# Antibody variants against an ABM domain-containing protein

The antibody Fv covered a patch of an ABM domain-containing protein where a helical stretch rich in alanine lay beside strand and loop residues, among them two arginines, a proline and a valine. All structures and all gains or losses in binding described here came from computation, not from experiment.

Target sequence: MEEHFVWVTTRRIRPGTLEDFEKAWRPAIRPQGMHRALAYWSEDGQEITGVSFWDSKEACESWRASEPEAQRRAAMAPYIVEERDGFYRGRELVIPGGSPG

Starting Fv: VH: QVQLVQSGAEVKKPGSSVKVSCKASGYTSPFAEYSWVRQAPGQGLEWIGGIYVLTDITNYNAKFQGRVTITVDKSTTTAYMELSSLRSEDTAVYFCARIDYGTGKQGMDVWGQGTTVTVSS VL: DIQMTQSPSSLSASVGDRVTITCKASQSIYKLLAWYQQKPGKAPKFLIYAASKRASGVPDRFSGSGSGTDFTLTISSLQPEDFATYFCQQDYWFRFTFGQGTKLEIK

Numbering runs sequentially along each chain. Binder residues are marked heavy or light, and the parent is the best design at the time of each round.

At the start, heavy F31, Y52, L54 and Y101 covered the target helix between A74 and P78. The light chain gathered around target R12, R14, P15 and V81, with light D91 forming a salt bridge to R14.

## Round 1: heavy Y101->Q, light Y30->W, light Y92->F

Swapping heavy Y101->Q, light Y30->W and light Y92->F together weakened predicted binding. In the parent, heavy Y101 lay on target A77 and P78, light Y30 hydrogen-bonded to target R12, and light Y92 rested on target P15 and V81. The variant could not be placed reliably, and no single swap could be blamed.

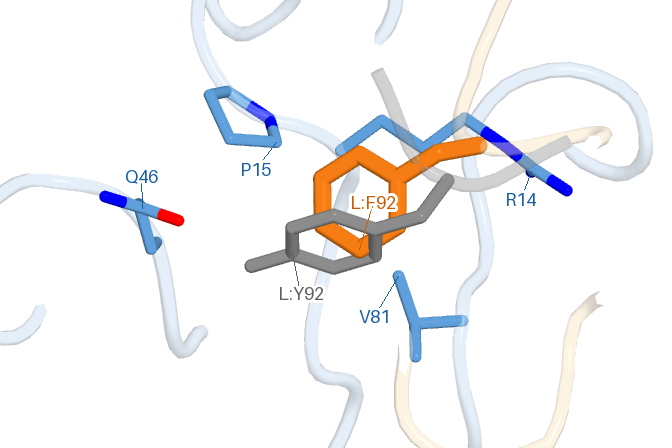
Light Y92->F is overlaid on the parent's pose near target R14, P15, Q46 and V81, with the old side chain gray, the new one orange and target residues blue. In every panel, a dashed line is a polar contact in that particular model; the discussion ignores those that don't recur across predictions.

## Round 2: heavy I57->K

Heavy I57->K left predicted affinity about the same. The CDR-H2 isoleucine had rested against target D20, and lysine formed a salt bridge with it, while heavy Q106 gained a hydrogen bond to the backbone of target A77. The cost of pulling water away from charged groups may have offset these gains. The swap was not kept.

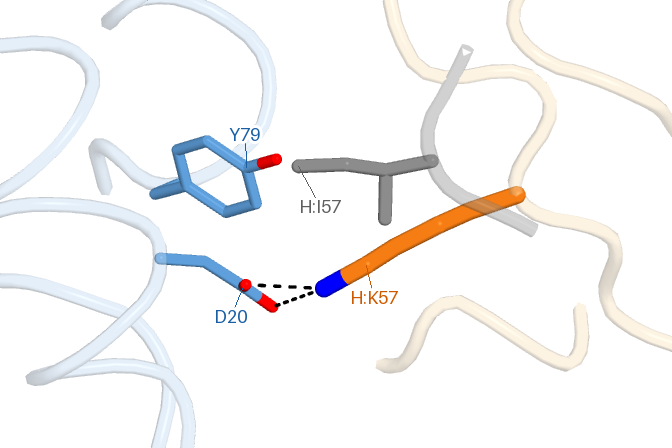
Heavy I57->K is shown with target D20 and Y79.

## Round 3: light L32->F

Light L32->F was predicted to destabilize the complex. The CDR-L1 leucine had made a hydrophobic contact with target V81. No dependable pose emerged for phenylalanine, but its larger, rigid ring may have been too bulky for that spot.

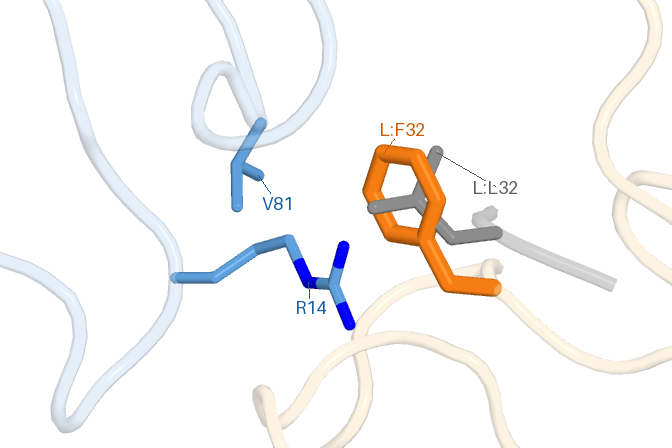
Light L32->F appears beside target R14 and V81.

## Round 4: light F94->T

Predicted affinity decreased with light F94->T. In the parent, this CDR-L3 ring touched target R14, T17, P78 and Y79, bridging the two sides of the patch. The variant's placement was uncertain, though a small polar threonine probably could not span the same gap.

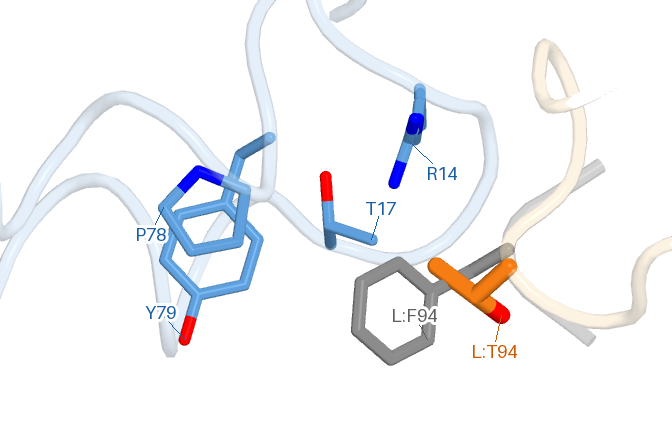
Light F94->T is drawn among target R14, T17, P78 and Y79.

## Round 5: light Y92->V

Light Y92->V underperformed the parent in silico. The tyrosine had covered target P15 and V81, while its backbone hydrogen-bonded to target R14. Valine offers the same backbone groups, so reduced side-chain reach was a plausible cause, although there was no reliable structure to confirm it.

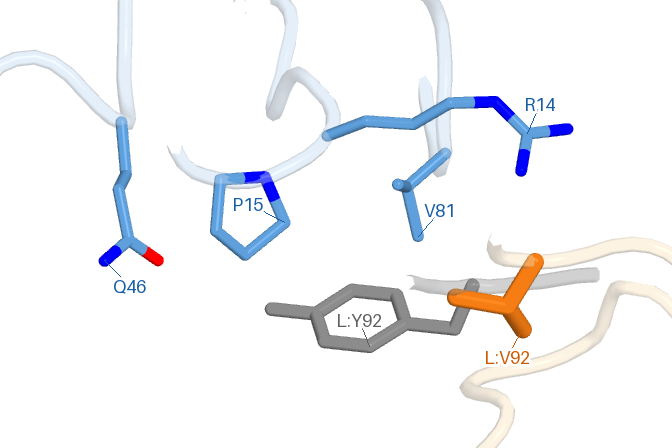
Light Y92->V is shown with target R14, P15, Q46 and V81.

## Round 6: heavy Y101->F

With heavy Y101->F, predicted binding was essentially unchanged, and the parent stayed. Phenylalanine lay against target A77 and P78 just as the CDR-H3 tyrosine had. This suggested that the ring did the work on these nonpolar residues and the hydroxyl added little.

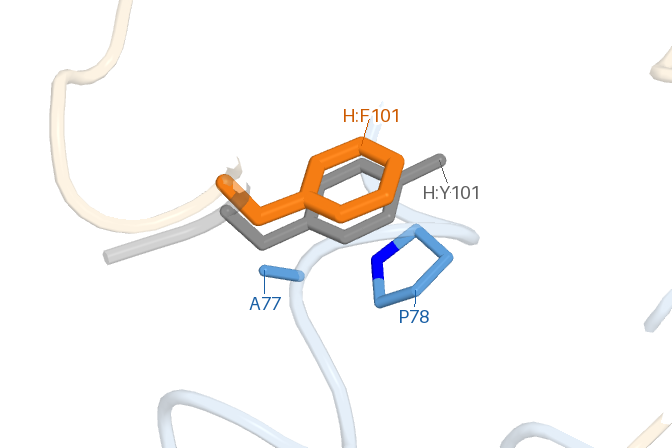
Heavy Y101->F appears with target A77 and P78.

## Round 7: heavy Y101->L

Heavy Y101->L was expected to reduce affinity. It removed the ring that had covered target A77 and P78, and the new complex could not be modelled with confidence. Hydrophobicity alone seemed insufficient, perhaps because a flat aromatic face fits especially well against proline.

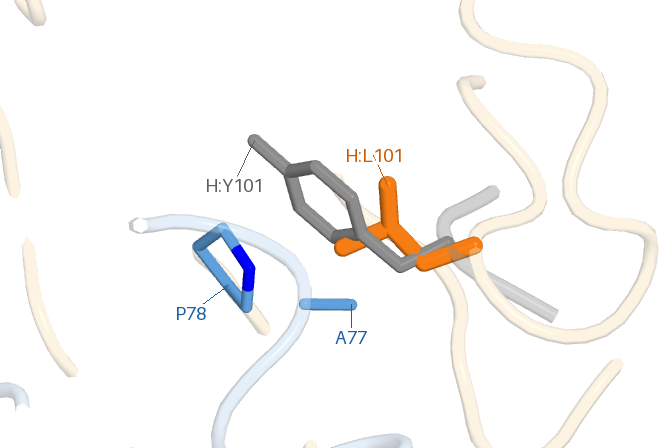
Heavy Y101->L is drawn beside target A77 and P78.

## Round 8: heavy I57->E

Predicted binding was weaker after heavy I57->E. The variant had no trustworthy pose, but the swap put a negative charge where isoleucine had touched target D20. Repulsion between the two carboxylates would explain why glutamate fared poorly where lysine was tolerated.

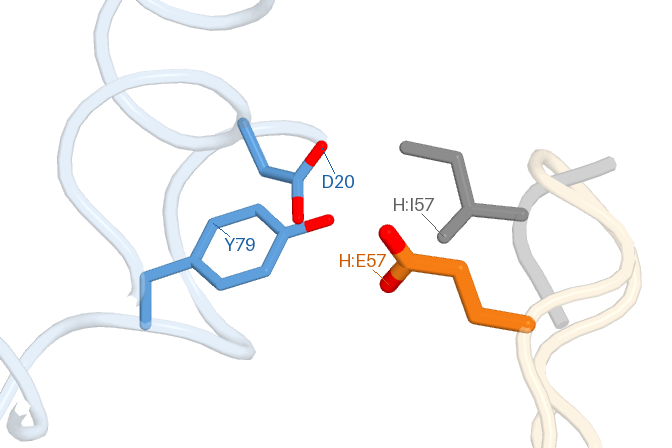
Heavy I57->E is shown with target D20 and Y79.

## Round 9: light Y30->Q

Light Y30->Q increased predicted affinity, and the variant became the parent. Tyrosine had leaned on target R12 and hydrogen-bonded to it, whereas glutamine only grazed R12 and V81. Heavy I57 also lost its packing against target D20, as did light F94 against target R14 and P78. These thinner contacts did not explain the gain.

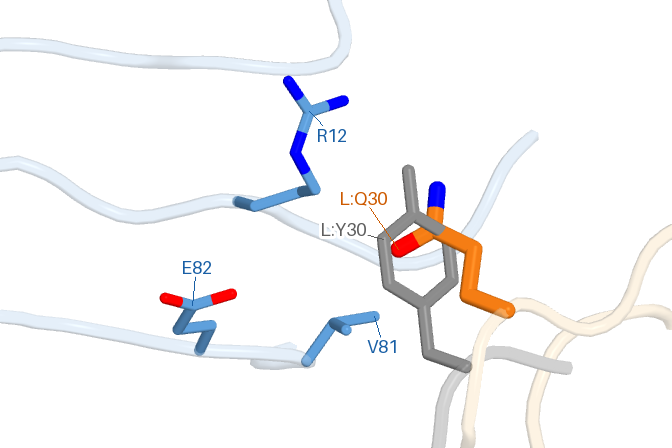
Light Y30->Q appears near target R12, V81 and E82.

## Round 10: heavy Y101->V

Heavy Y101->V was predicted to destabilize the complex severely. Short, branched valine probably could not replace the ring over target A77 and P78, though its position remained unresolved. Together with the leucine and phenylalanine results, this pointed to a preference for an aromatic side chain.

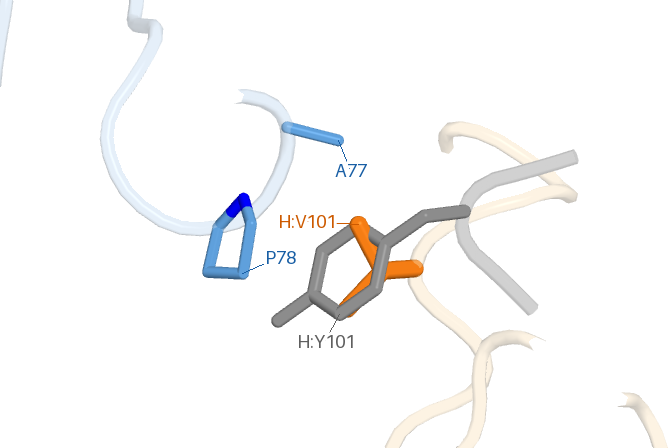
Heavy Y101->V is shown with target A77 and P78.

## Round 11: heavy Y52->F

Predicted affinity decreased sharply with heavy Y52->F. The CDR-H2 tyrosine had contacted target A74 and P78 and hydrogen-bonded to the A74 backbone. No reliable pose was obtained. One possibility was that a bulky ring suited this site only when it carried a polar group to pair with that backbone.

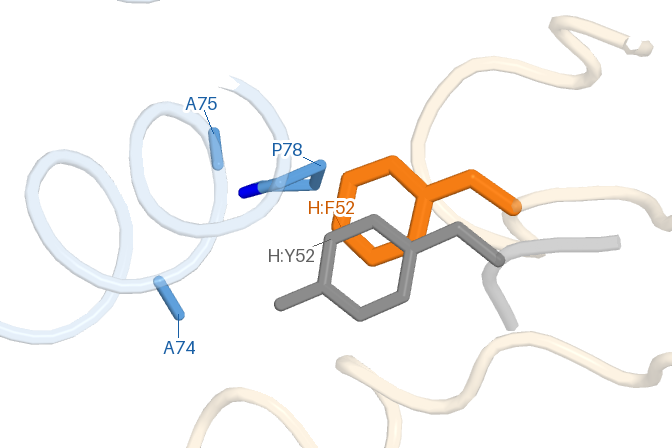
Heavy Y52->F is drawn with target A74, A75 and P78.

## Round 12: heavy G102->Y

Heavy G102->Y underperformed by a wide margin in silico. The CDR-H3 glycine had no lasting contact with the target, and the variant could not be positioned securely, so contacts offered no explanation. In this parent, the loop may have been unable to accommodate a large side chain.

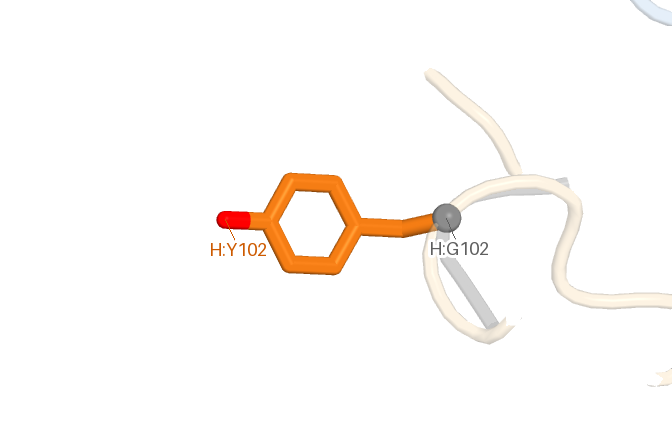
Heavy G102->Y is overlaid on the parent's pose, with no target residue near enough to draw.

## Round 13: heavy Y52->R, heavy I57->R, heavy Y101->F

Combining heavy Y52->R, I57->R and Y101->F made predicted binding much weaker. In the parent, heavy Y52 bonded to the backbone of target A74, heavy I57 brushed target Y79, and heavy Y101 covered target A77 and P78. The new arrangement was uncertain. Since heavy Y101->F had been neutral in an earlier parent, suspicion fell on the two arginines, which added length and like charges to one loop, but neither was tested alone.

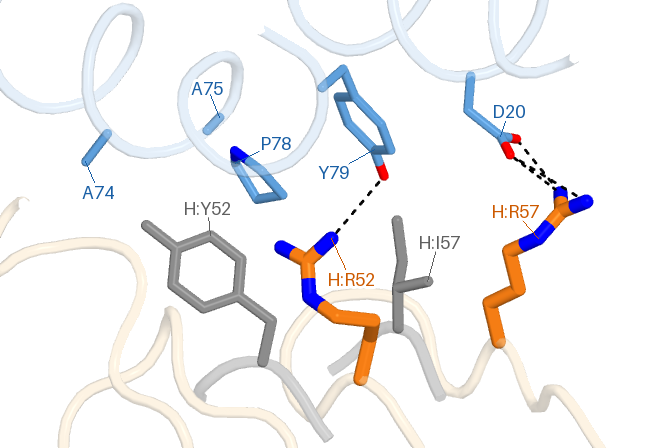
Heavy Y52->R and I57->R appear with target D20, A74, A75, P78 and Y79.

## Round 14: heavy T55->P

Heavy T55->P was expected to reduce affinity greatly. Threonine had rested on target A75, and the proline variant gave no dependable model. Proline restricts the backbone and lacks an amide hydrogen, so it may have distorted CDR-H2 and displaced neighboring residues.

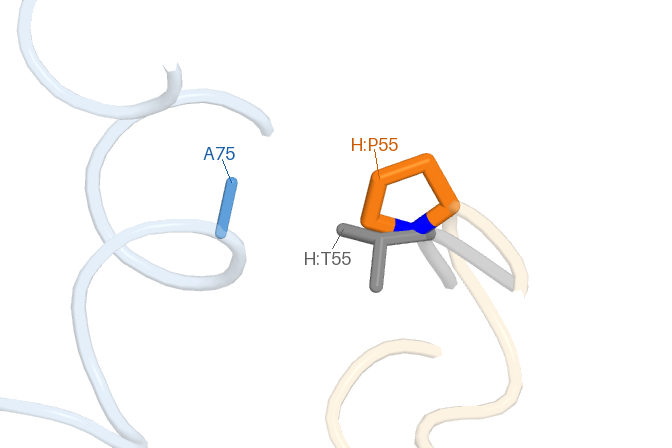
Heavy T55->P is overlaid on the parent's pose beside target A75.

## Round 15: heavy I57->K, heavy G102->Y, light Q30->Y

Together, heavy I57->K, heavy G102->Y and light Q30->Y were predicted to stabilize the complex, and all three were carried forward. Heavy K57 replaced a glancing touch on target Y79 with packing and a salt bridge at D20. Where glycine had made no steady contact, heavy Y102 lay along target E67, A70 and A74 and hydrogen-bonded to E67. The restored light Y30 covered target R12, V81 and E82.

Elsewhere, heavy F31 gained contacts with target Q71 and A75, and light Y92 traded a hydrogen bond to target Q46 for one from its backbone to target R14. Heavy L54 and T55 lost their packing on target A74 and A75, respectively.

None of these swaps had looked favorable alone. However, this design differed from the neutral round 2 variant only by heavy G102->Y. That comparison suggested the tyrosine helped when heavy K57 and light Y30 were present, despite its large penalty without them in round 12.

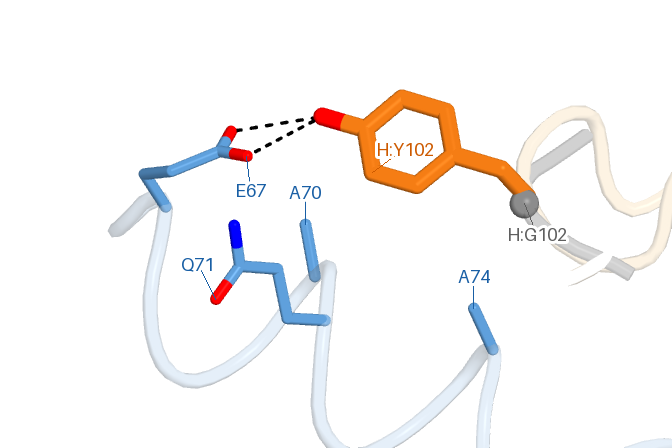
Heavy G102->Y is shown with target E67, A70, Q71 and A74, with the earlier binder overlaid on the variant's pose.

## Round 16: heavy Y102->W, light Y30->T, light L32->F

The combination of heavy Y102->W, light Y30->T and light L32->F decreased predicted affinity steeply. It removed the tyrosine that bonded to target E67, shortened the side chain over target R12, V81 and E82, and enlarged the other CDR-L1 residue touching V81. No reliable pose resulted. Light L32->F had already been unfavorable alone, but each swap's share here was unknown.

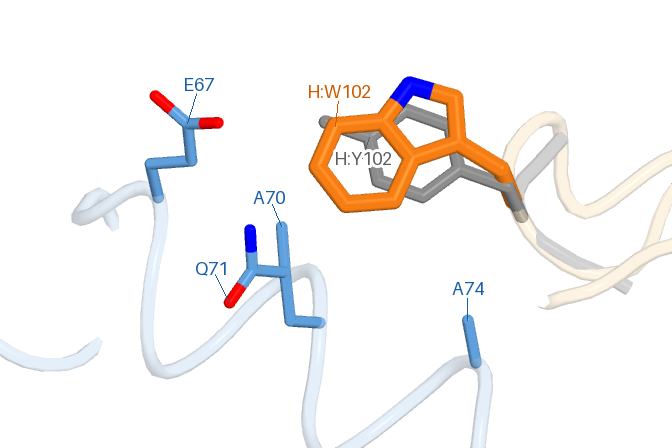
Heavy Y102->W is drawn with target E67, A70, Q71 and A74.

## Round 17: heavy Y102->P

Heavy Y102->P weakened predicted binding. Proline kept none of tyrosine's contacts with target E67, A70 and A74. Heavy F31 also lost target A75, and light Y92 lost its backbone bond to target R14. New contacts from heavy L54, light Y30 and light F94, to target A74, E82 and P78 respectively, apparently did not compensate. This supported a role for the tyrosine, although proline could also have reshaped the loop.

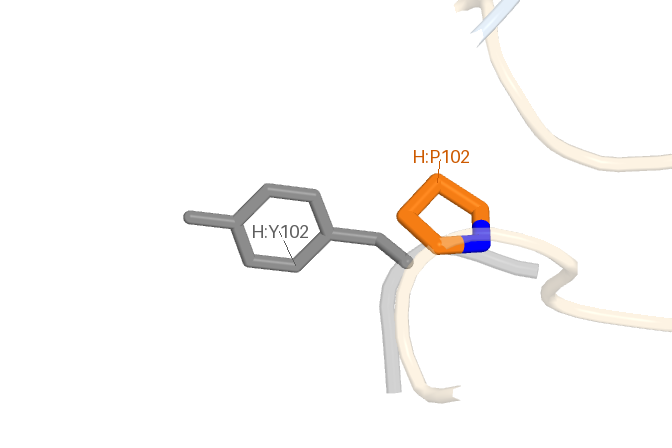
Heavy Y102->P is shown with the parent overlaid on the variant's pose and no target residue close enough to draw.

## Round 18: heavy Y52->N

Heavy Y52->N was expected to enhance affinity and was kept. Tyrosine had bonded to the backbone of target A74 and leaned on P78, while asparagine only skimmed P78 and Y79. Heavy Q106 gained packing on target A77, and heavy Y102 stopped packing on target E67 but retained its hydrogen bond.

The contacts did not clearly account for the gain, and the bond to A74 was evidently dispensable here. A small polar residue may have let neighboring loops settle, whereas phenylalanine, tried in a different parent, had kept the bulk without the polarity.

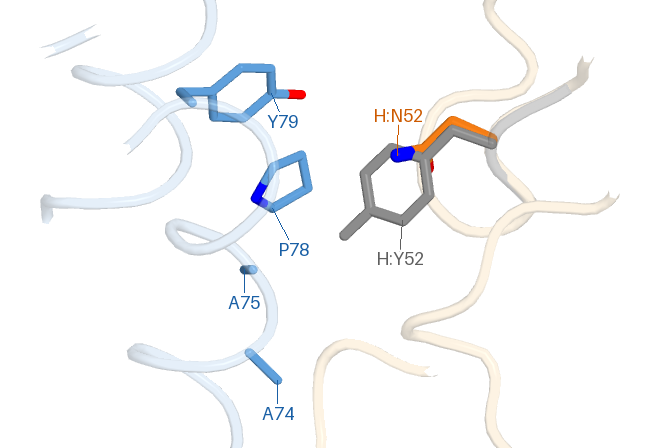
Heavy Y52->N appears with target A74, A75, P78 and Y79.

## The best design

The round 18 variant was the best overall, with far stronger predicted binding than the start and a moderately confident modelled interface. It differed from the start by heavy Y52->N, I57->K and G102->Y, since light position 30 had returned to tyrosine.

Final Fv: VH: QVQLVQSGAEVKKPGSSVKVSCKASGYTSPFAEYSWVRQAPGQGLEWIGGINVLTDKTNYNAKFQGRVTITVDKSTTTAYMELSSLRSEDTAVYFCARIDYYTGKQGMDVWGQGTTVTVSS VL: DIQMTQSPSSLSASVGDRVTITCKASQSIYKLLAWYQQKPGKAPKFLIYAASKRASGVPDRFSGSGSGTDFTLTISSLQPEDFATYFCQQDYWFRFTFGQGTKLEIK

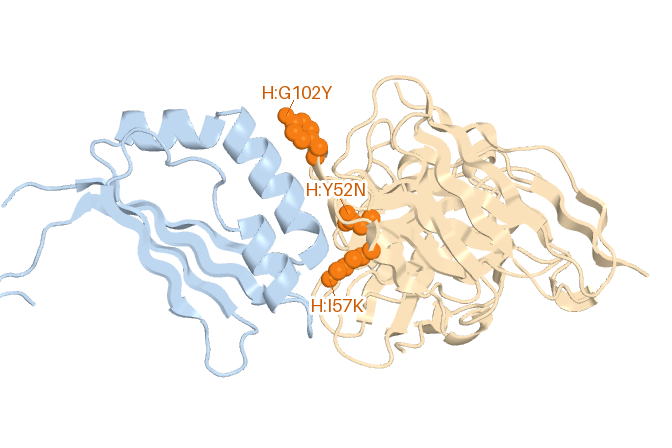
The whole final complex is shown with the target pale blue, the binder pale orange and the side chains that differ from the start as orange spheres.

## What this target wants from a binder

Along the target helix, the predictions favored aromatic rings over small nonpolar residues. Heavy position 101 needed tyrosine or phenylalanine over target A77 and P78. Heavy Y102 covered target A70 and A74 and bonded to E67, but was favored only in the company of heavy K57, which paired with target D20, and light Y30. In that setting, small polar asparagine was preferred to tyrosine at heavy 52. Heavy F31 and L54 also lined the helix but were never varied.

On the light chain, the predictions favored L32 against target V81, Y92 over target P15 and V81, and phenylalanine over threonine at position 94, although that ring was not among the final contacts. Light position 30 suited glutamine or tyrosine, depending on the other swaps. The salt bridge from light D91 to target R14 and the contact of light W93 with target P15 were present at both start and finish, though untested.

The predictions argued against aliphatic residues at heavy 101, a negative charge at heavy 57, phenylalanine at heavy 52 or light 32, proline at heavy 55 or 102, and small side chains at light 92 or 94. They also showed that a swap's effect could reverse between parents, and that more contacts did not always mean stronger predicted binding.